# Side-chain replacements in a minibinder against an alpha/beta hydrolase fold-3 protein

Target, an alpha/beta hydrolase fold-3 domain-containing protein from Bacillota: MHAKSLNIDSNRIGVAGVSAGGGLTAALSLLARDRKYPSICLQMPLYPMIDDRNNTPSANEIKEGFVWNQRANEAGWKMYLGEMYGMDQIPAYAAPSRAEDYSDLPYTYTFVGQLDPFRSETLTYVSKLAQAGVDVEFHLYPNAYHWFEGLNPNADVSIYAVNEIVQAIKTGFKRVSKVEA

Starting minibinder, 94 residues: SLEELSKAMLKSMKRLAKIVEKRLNVKVAVAQDPKTGILLLFIYPGEDVTVKDAKLILNEDEIIIRIEIENEDGNEKEVTYRLDKDGKVEFEEN

Predicted starting complex, target first:
């Protein structure tokens, strides 16, 4: 068969996730870029868990407490990485912050709360994407915790965040036509 | 509990998926690993497919994503991504 019968190979796939799923989102984008399949037009790694070293300023600031913290993050990375945990050489596909080449990744929308242990690694990720020429939209939400939009879905800030997610999806699918022009 | 958190997150992401699908001409597949509760969302153009099911399975050394879709003609397909955490990628289509 010369062409796939599924629309997901049409350069029109968006990928998104929150927290550890945000880390998986970033990992999938790296894999897809490097393997040239599937074609991802948008990634939304939201408050992503991407730095397995767990030693950023915000991780050290938020060691315990509500909702996610450095201690919980340590347990999460041990569970996810298994035998790789603590190694010097961990593939970027397992720990996206370890990537050295951020070029040719999809249009990215992400956000993180100011009171989230992932604030620092998200800021670094956004900076590296932008400097590599990736179009990034980013929102740092003051006074917001990890998973704030899920915990308080009717709060004004949560509604605002959901509206930005919707707009990012609209923008990402529109961009496929622009890239080919 | 982890189980309660996983259920709450799935409910939250399915609500988000419905909001997105209501406001845009797209389809959203929500996939959750049953052990960890970790979630991924896959977003597709709306006119061309219907998402029937989506599963995420996280093994020690793999990420397995299985999406069952139905195209415009009513033909059903399953797309499986099997991703090795040390960088190998395998693609299966059934």
């Amino acid at each position: 068969m010369h062409a796939k019968s599924l629309n997901i190979d049409s350069n029109r796939i968006g990928v998104a996730g929150v927290s550890a799923g945000g880390g998986l989102t970033a990992a999938l984008s790296l894999l897809a870029r490097d393997r040239k399949y599937p074609s991802i037009c948008l990634q939304m790694p939201l408050y992503p868990m991407i730095d397995d070293r767990n030693n950023t300023p915000s991780a050290n600031e938020i060691k315990e407490g509500f909702v996610w913290n450095q201690r919980a993050n340590e347990a999460g990375w041990k569970m996810y990485l298994g035998e790789m945990y603590g190694m010097d050489q961990i593939p970027a596909y397992a720990a996206p912050s370890r990537a050295e080449d951020y070029s040719d990744l999809p249009y990215t929308y992400t956000f993180v709360g100011q009171l989230d242990p992932f604030r620092s690694e998200t800021l670094t990720y956004v900076s590296k994407l932008a400097q590599a020429g990736v179009d990034v939209e980013f929102h740092l939400y003051p006074n917001a915790y990890h998973w704030f939009e899920g915990l308080n879905p009717n709060a004004d800030v949560s509604i605002y965040a959901v509206n930005e997610i919707v707009q990012a999806i609209k923008t990402g699918f529109k961009r496929v036509s622009k890239v080919e022009a | 509990s982890l189980e309660e958190l996983s259920k709450a997150m799935l409910k939250s992401m399915k609500r988000l998926a419905k909001i997105v699908e209501k406001r845009l001409n797209v389809k959203v597949a929500v996939a959750q690993d049953p052990k960890t509760g970790i979630l991924l969302l896959f977003i597709y153009p709306g006119e061309d497919v219907t998402v029937k099911d989506a599963k995420l399975i996280l093994n020690e050394d793999e990420i397995i994503i299985r999406i069952e879709i139905e195209n415009e003609d009513g033909n059903e397909k399953e797309v499986t991504y099997r991703l090795d955490k040390d960088g190998k990628v395998e693609f299966e289509e059934n």

The site was largely hydrophobic. The binder's helix lay against target Trp147 and the helix spanning Val162 to Phe173. Its second strand paired with target Gly14 and Ala16, while its sheet covered target Leu24, Leu28 and Leu31.

All structures and binding outcomes were computed, and none was tested experimentally. Each variant was made from the best design so far, the incumbent, and all replacements were in the binder.

## 1. Ile69→Leu

Benchmarked against the starting design, the Ile69→Leu variant ranked higher for predicted binding and became the incumbent. In the fourth strand, Ile69 had touched target Leu6, whereas leucine reached Ile13 and Tyr37. Branching farther from the backbone probably suited this hydrophobic patch.

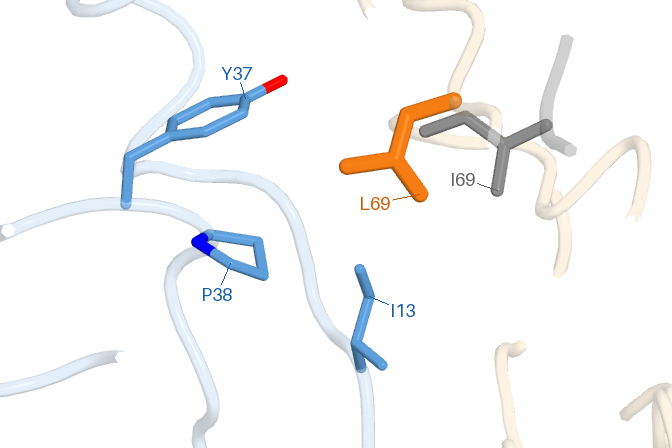
Ile69→Leu beside target Ile13, Tyr37 and Pro38, with the old side chain overlaid in gray, the new in orange and target residues in blue. Each close-up shows one of several predicted models, with close polar atoms joined by dashes; the discussion ignores those that don't recur across predictions.

## 2. Pro45→Met

Under Pro45→Met, predicted affinity fell. Proline, in the loop after the second strand, had rested against target Arg12 and Phe173. Methionine kept only Phe173, and binder Leu69 lost target Ile13. Here the flexible side chain apparently gained nothing to offset those losses.

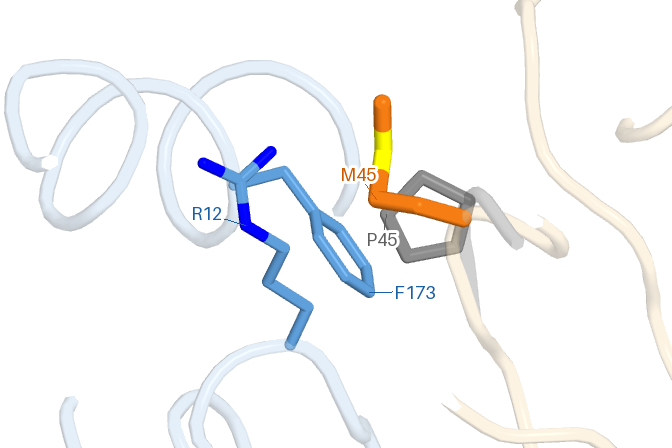
Pro45→Met with target Arg12 and Phe173.

## 3. Ile19→Val

When Ile19→Val was introduced, the predicted verdict was no change, and the incumbent stayed. Isoleucine in the helix had packed against target Val162, while the shorter valine only grazed Val162 and Val166. That packing seemed to contribute little.

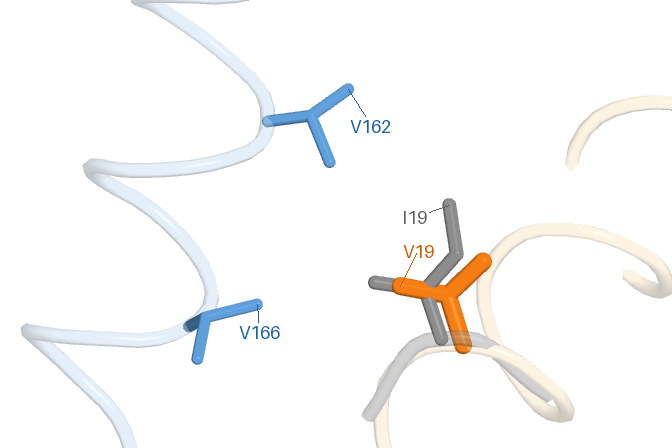
Ile19→Val with target Val162 and Val166.

## 4. Tyr44→Ser, Val49→Tyr, Leu56→Val, Tyr81→Phe

The set Tyr44→Ser, Val49→Tyr, Leu56→Val and Tyr81→Phe roughly matched the incumbent in predicted binding and was not kept. Phe81, lacking tyrosine's hydroxyl, added target Leu28 and Pro38 to its Leu31 contact. Tyr49 traded target Ile13 for Ser10 and Asn11, Val56 loosened from Leu24, and position 44 remained peripheral. Gains and losses may have cancelled.

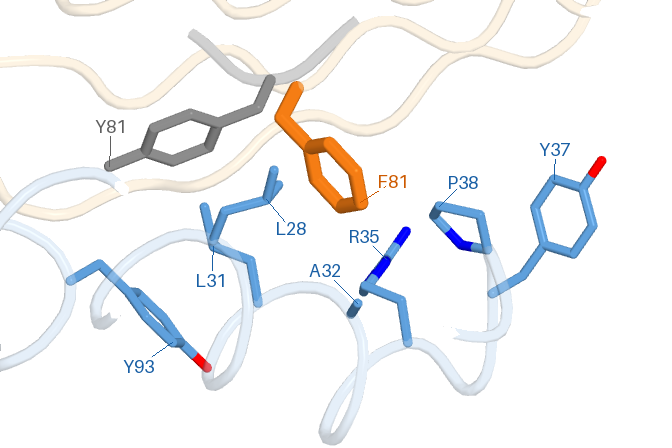
Tyr81→Phe with target Leu28, Leu31 and Pro38.

## 5. Val49→Leu

Against the incumbent, the Val49→Leu variant ranked lower for predicted binding. Valine in the third strand had contacted target Ile13, but leucine only brushed Ile8. The binder shifted, and its Asp48 lost a salt bridge to target Arg12. Size alone was an unlikely cause, since tyrosine had been tolerated in variant 4.

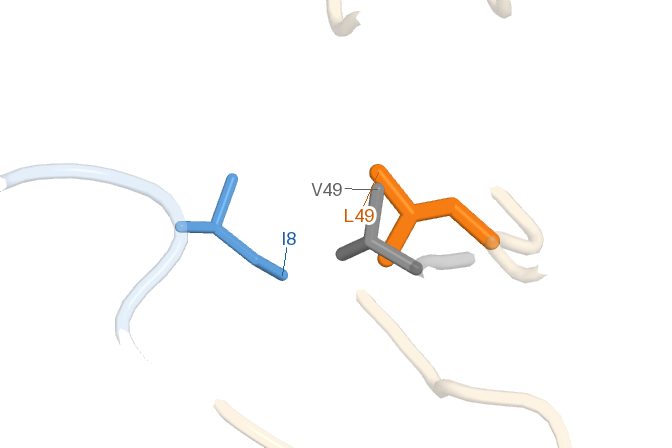
Val49→Leu, old binder overlaid on the new pose, with target Ile8.

## 6. Arg15→Lys, Phe42→Tyr, Val49→Leu, Leu58→Met

With Arg15→Lys, Phe42→Tyr, Val49→Leu and Leu58→Met, modeled affinity dropped. The more polar Tyr42 exchanged target Leu28 for Ile13, Met58 lost Leu24, and neither Lys15 nor Leu49 held a stable contact. The pose moved again. Val49→Leu, unfavorable alone, could have accounted for the decline.

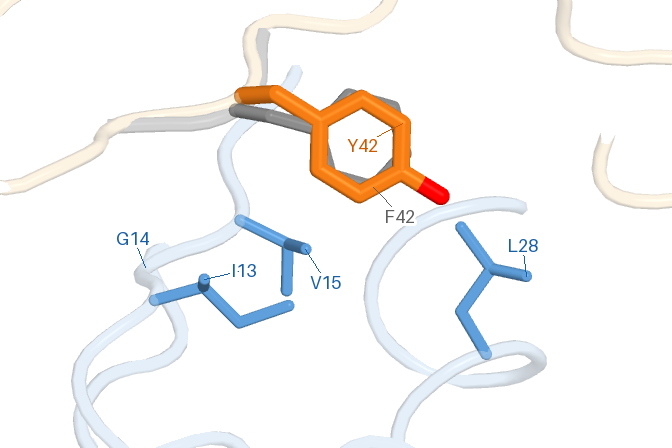
Phe42→Tyr with target Ile13, Val15 and Leu28.

## 7. Ser12→Thr, Leu40→Phe, Glu47→Asp, Leu69→Val

When Ser12→Thr, Leu40→Phe, Glu47→Asp and Leu69→Val were introduced, the prediction was severe impairment. The shorter Asp47 lost glutamate's salt bridge to target Arg12, and Val69 left Ile13 and Tyr37 for Leu6. Phe40 added target Val15 and Leu28, but binder Phe42 lost Leu28 in the shifted pose, suggesting competition between the rings. Thr12 changed little.

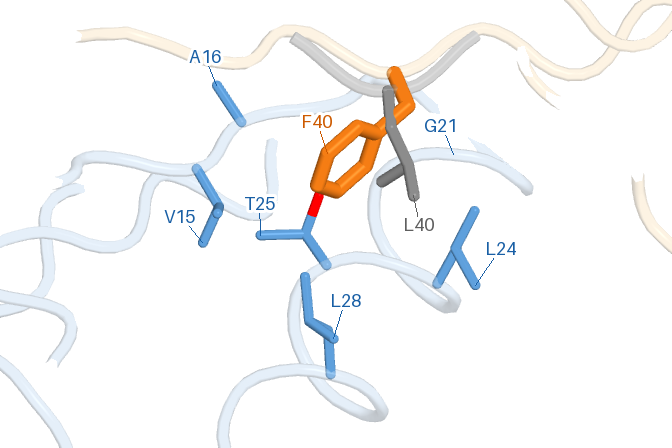
Leu40→Phe with target Val15, Leu24, Thr25 and Leu28.

## 8. Lys77→Arg

The Lys77→Arg variant underperformed the incumbent in predicted binding. Lysine in the fifth strand had lain against target Tyr37, whereas arginine found no steady partner and the binder shifted. With charge conserved, the broader guanidinium group may have fitted less well.

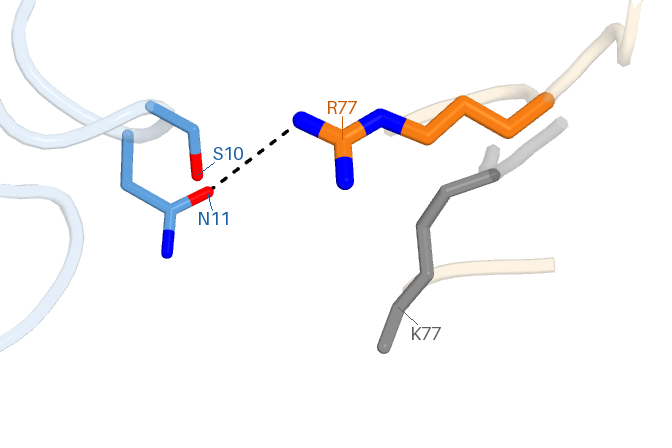
Lys77→Arg, old binder overlaid on the new pose, with target Ser10 and Asn11.

## 9. Leu69→Phe

Compared with the incumbent, the Leu69→Phe variant ranked lower for predicted binding. The ring met target Ile8 instead of Ile13 and Tyr37, and binder Lys77 also lost Tyr37. Together with the isoleucine and valine results, this suggested that leucine's shape mattered more than hydrophobic bulk.

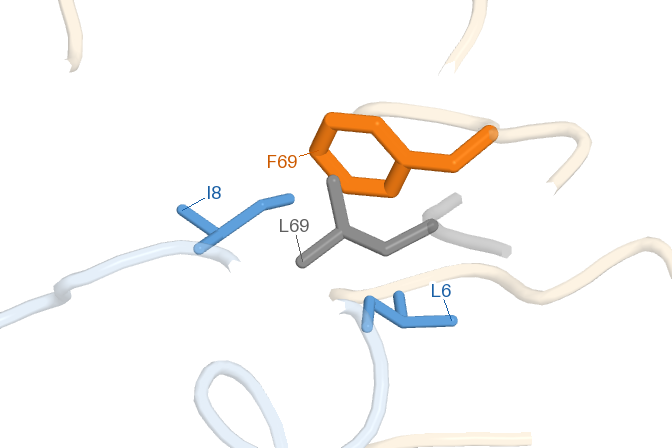
Leu69→Phe, old binder overlaid on the new pose, with target Leu6 and Ile8.

## 10. Tyr44→Ser, Leu58→Ile, Asn75→Glu, Phe91→Val

Under Tyr44→Ser, Leu58→Ile, Asn75→Glu and Phe91→Val, predicted affinity held about steady, and the incumbent remained. Val91 preserved phenylalanine's contact with target Arg35, so a ring seemed unnecessary there. Ile58 lost target Tyr80 and loosened from Leu24, which binder Ile63 picked up. Ser44 and Glu75 made only glancing contacts.

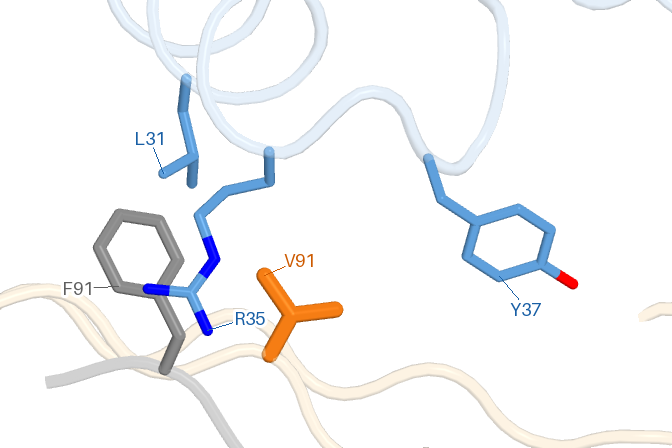
Phe91→Val with target Leu31, Arg35 and Tyr37.

## 11. Leu56→Phe

Introducing Leu56→Phe impaired predicted binding. Both side chains contacted target Leu24 from the third strand, so the local contacts did not explain the result. Binder Leu40 lost target Thr25 and binder Leu69 lost Ile13, possibly because the ring disturbed the sheet's packing.

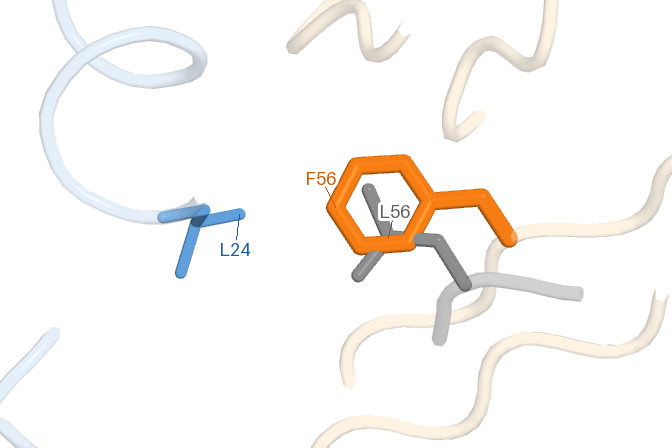
Leu56→Phe with target Leu24.

## 12. Leu41→Phe, Phe42→Tyr, Leu56→His, Lys77→Gln

The set Leu41→Phe, Phe42→Tyr, Leu56→His and Lys77→Gln fell far below the incumbent in predicted binding. Positions 41, 42 and 56 kept their partners, and Gln77 hydrogen-bonded to target Tyr37, but binder Leu69 lost Ile13 and Tyr37. Polar groups beside target Leu24 and Leu28 may have been costly, although no replacement was isolated.

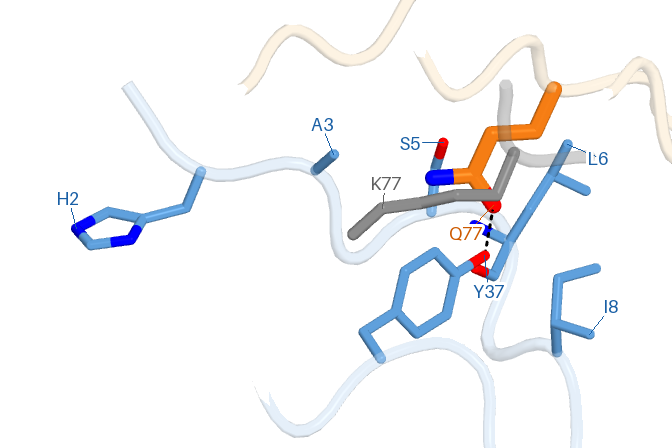
Lys77→Gln with target Leu6, Ile8 and Tyr37.

## 13. Pro45→Met, Val79→Ile, Val89→Ala, Phe91→Ile

Benchmarked against the incumbent, the variant with Pro45→Met, Val79→Ile, Val89→Ala and Phe91→Ile ranked higher for predicted binding and replaced it. Met45 formed a backbone hydrogen bond with target Arg12, plausibly through the amide hydrogen that proline lacks. It also extended beyond Arg12 and Phe173 to Gly14, Cys41, Leu42 and Gly172.

Ile79 moved from target Tyr37 to Ile13 and Pro38, Ala89 gained a backbone hydrogen bond to Arg35, and Ile91 added Leu31, Ala32 and Pro38. Since Pro45→Met alone had been unfavorable, these sheet replacements probably allowed methionine to seat.

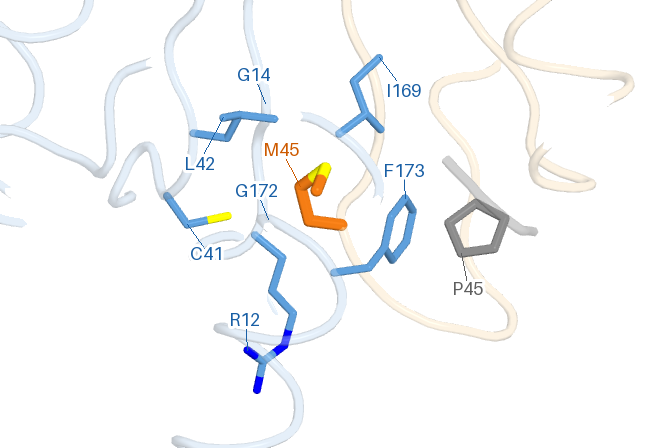
Pro45→Met, old binder overlaid on the new pose, with target Arg12, Cys41, Leu42 and Phe173.

## 14. Met45→Pro

Under the reversion Met45→Pro, predicted affinity fell sharply. The backbone hydrogen bond vanished, proline retained only target Arg12 and Phe173, and the pose shifted. This isolated methionine's importance alongside the new sheet residues, in contrast to variant 2.

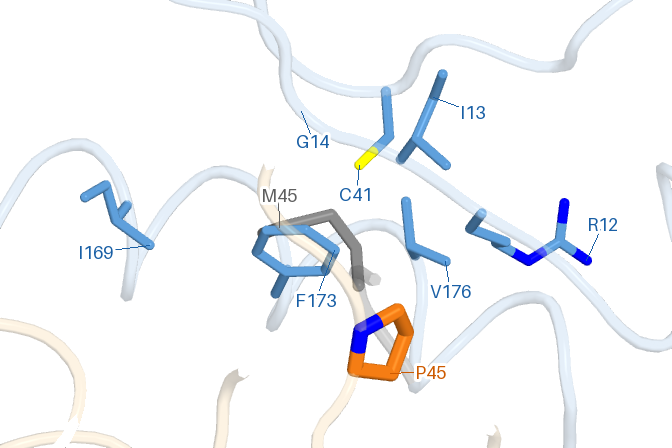
Met45→Pro with target Arg12, Gly14, Cys41 and Phe173.

## 15. Arg82→Glu

When Arg82→Glu was introduced, predicted binding was essentially unchanged, and the incumbent stayed. Both residues in this fifth-strand position only skimmed target Leu31, which probably explained the tolerance of a charge reversal.

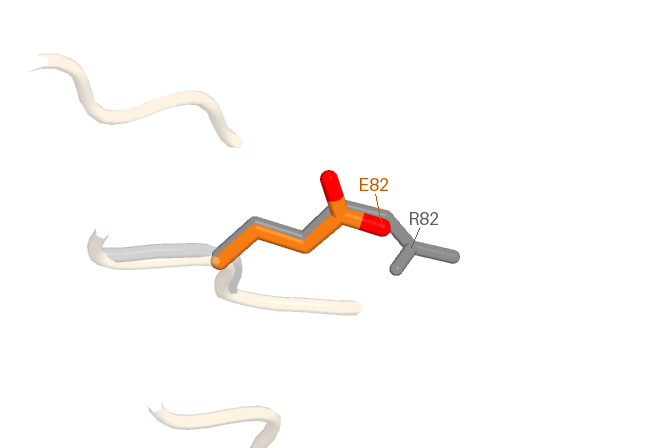
Arg82→Glu, with no target residue close enough to be drawn.

## 16. Arg15→Lys, Ile38→Val, Leu58→Met, Ala89→Gly

The set Arg15→Lys, Ile38→Val, Leu58→Met and Ala89→Gly about matched the incumbent in predicted binding and was not adopted. Gly89 lost target Leu31 and Tyr93 but kept the Arg35 hydrogen bond, which needs no side chain. Lys15 lost target Pro153, while Val38 and Met58 retained Ala20 and Tyr80, respectively. The lost contacts appeared dispensable.

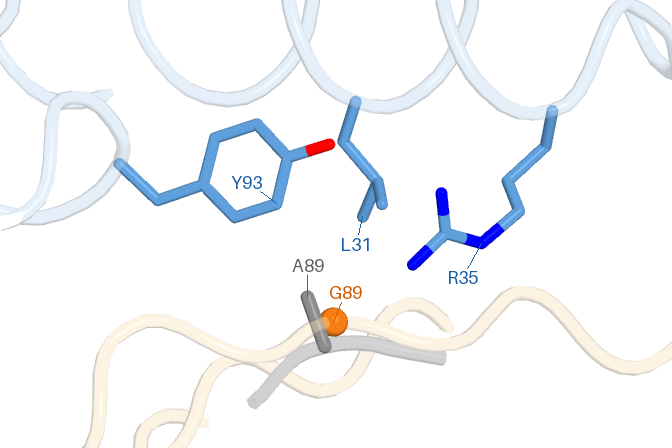
Ala89→Gly with target Leu31, Arg35 and Tyr93.

## 17. Arg15→Met, Phe42→Pro, Tyr44→Val, Glu76→His

Against the incumbent, the variant with Arg15→Met, Phe42→Pro, Tyr44→Val and Glu76→His ranked far lower for predicted binding. Pro42 gave up target Ile13, Val15 and Leu28, Val44 lost a hydrogen bond to the Asp9 backbone, and Met15 lost Pro153. His76 remained marginal. Proline may also have distorted the pairing strand, as binder Met45 lost target Gly14 and Cys41.

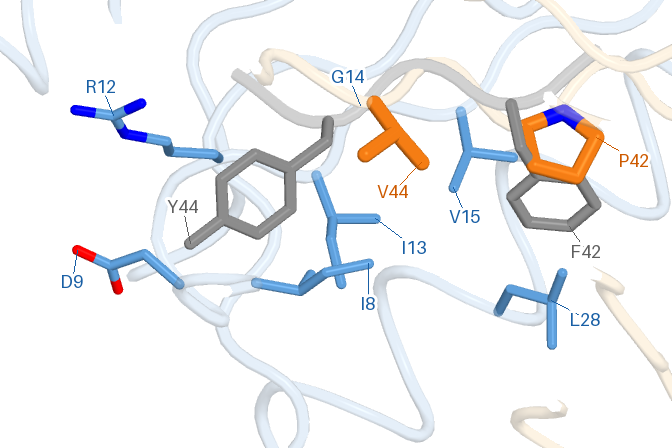
Tyr44→Val and Phe42→Pro with target Asp9, Arg12, Ile13, Val15 and Leu28.

## Final design and target preferences

Variant 13 was the best overall, carrying Pro45→Met, Ile69→Leu, Val79→Ile, Val89→Ala and Phe91→Ile. It ranked far above the start for predicted binding, with a confidently modeled interface.

Final sequence: SLEELSKAMLKSMKRLAKIVEKRLNVKVAVAQDPKTGILLLFIYMGEDVTVKDAKLILNEDEIIIRIELENEDGNEKEITYRLDKDGKAEIEEN

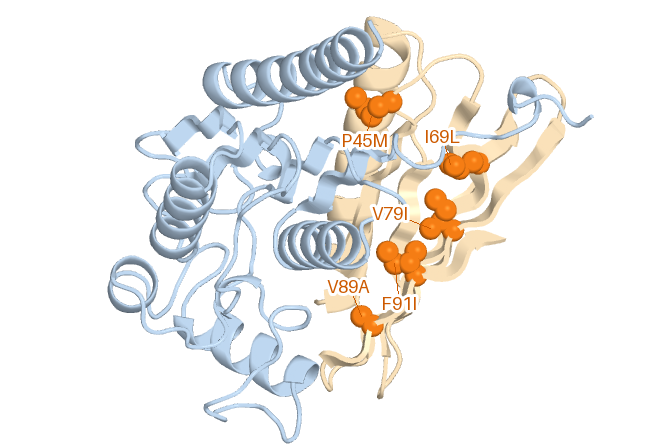
The final complex, with the target in pale blue, the binder in pale orange and side chains differing from the start as orange spheres.

The predictions favored a binder strand whose backbone paired with target Ala16, Gly14 and Arg12 through positions 41, 43 and 45. Methionine was preferred at 45, but only alongside the set Ile79, Ala89 and Ile91, which faced target Ile13 and the Leu31 to Pro38 region. Target Ile13 was best served by leucine at 69 and phenylalanine at 42, with Val49 and Lys77 retained near target Ile8. Hydrophobic helix residues, including binder Leu16, Val20 and Leu24, covered target Ile165 to Lys170, while binder positions 19 and 82 tolerated the changes tried.

The predictions argued against phenylalanine at 56 or 69, leucine at 49, arginine at 77, and proline at 45 once the sheet was repacked. Tyrosine or proline at 42 was also suspect, though each appeared only in combination with other replacements.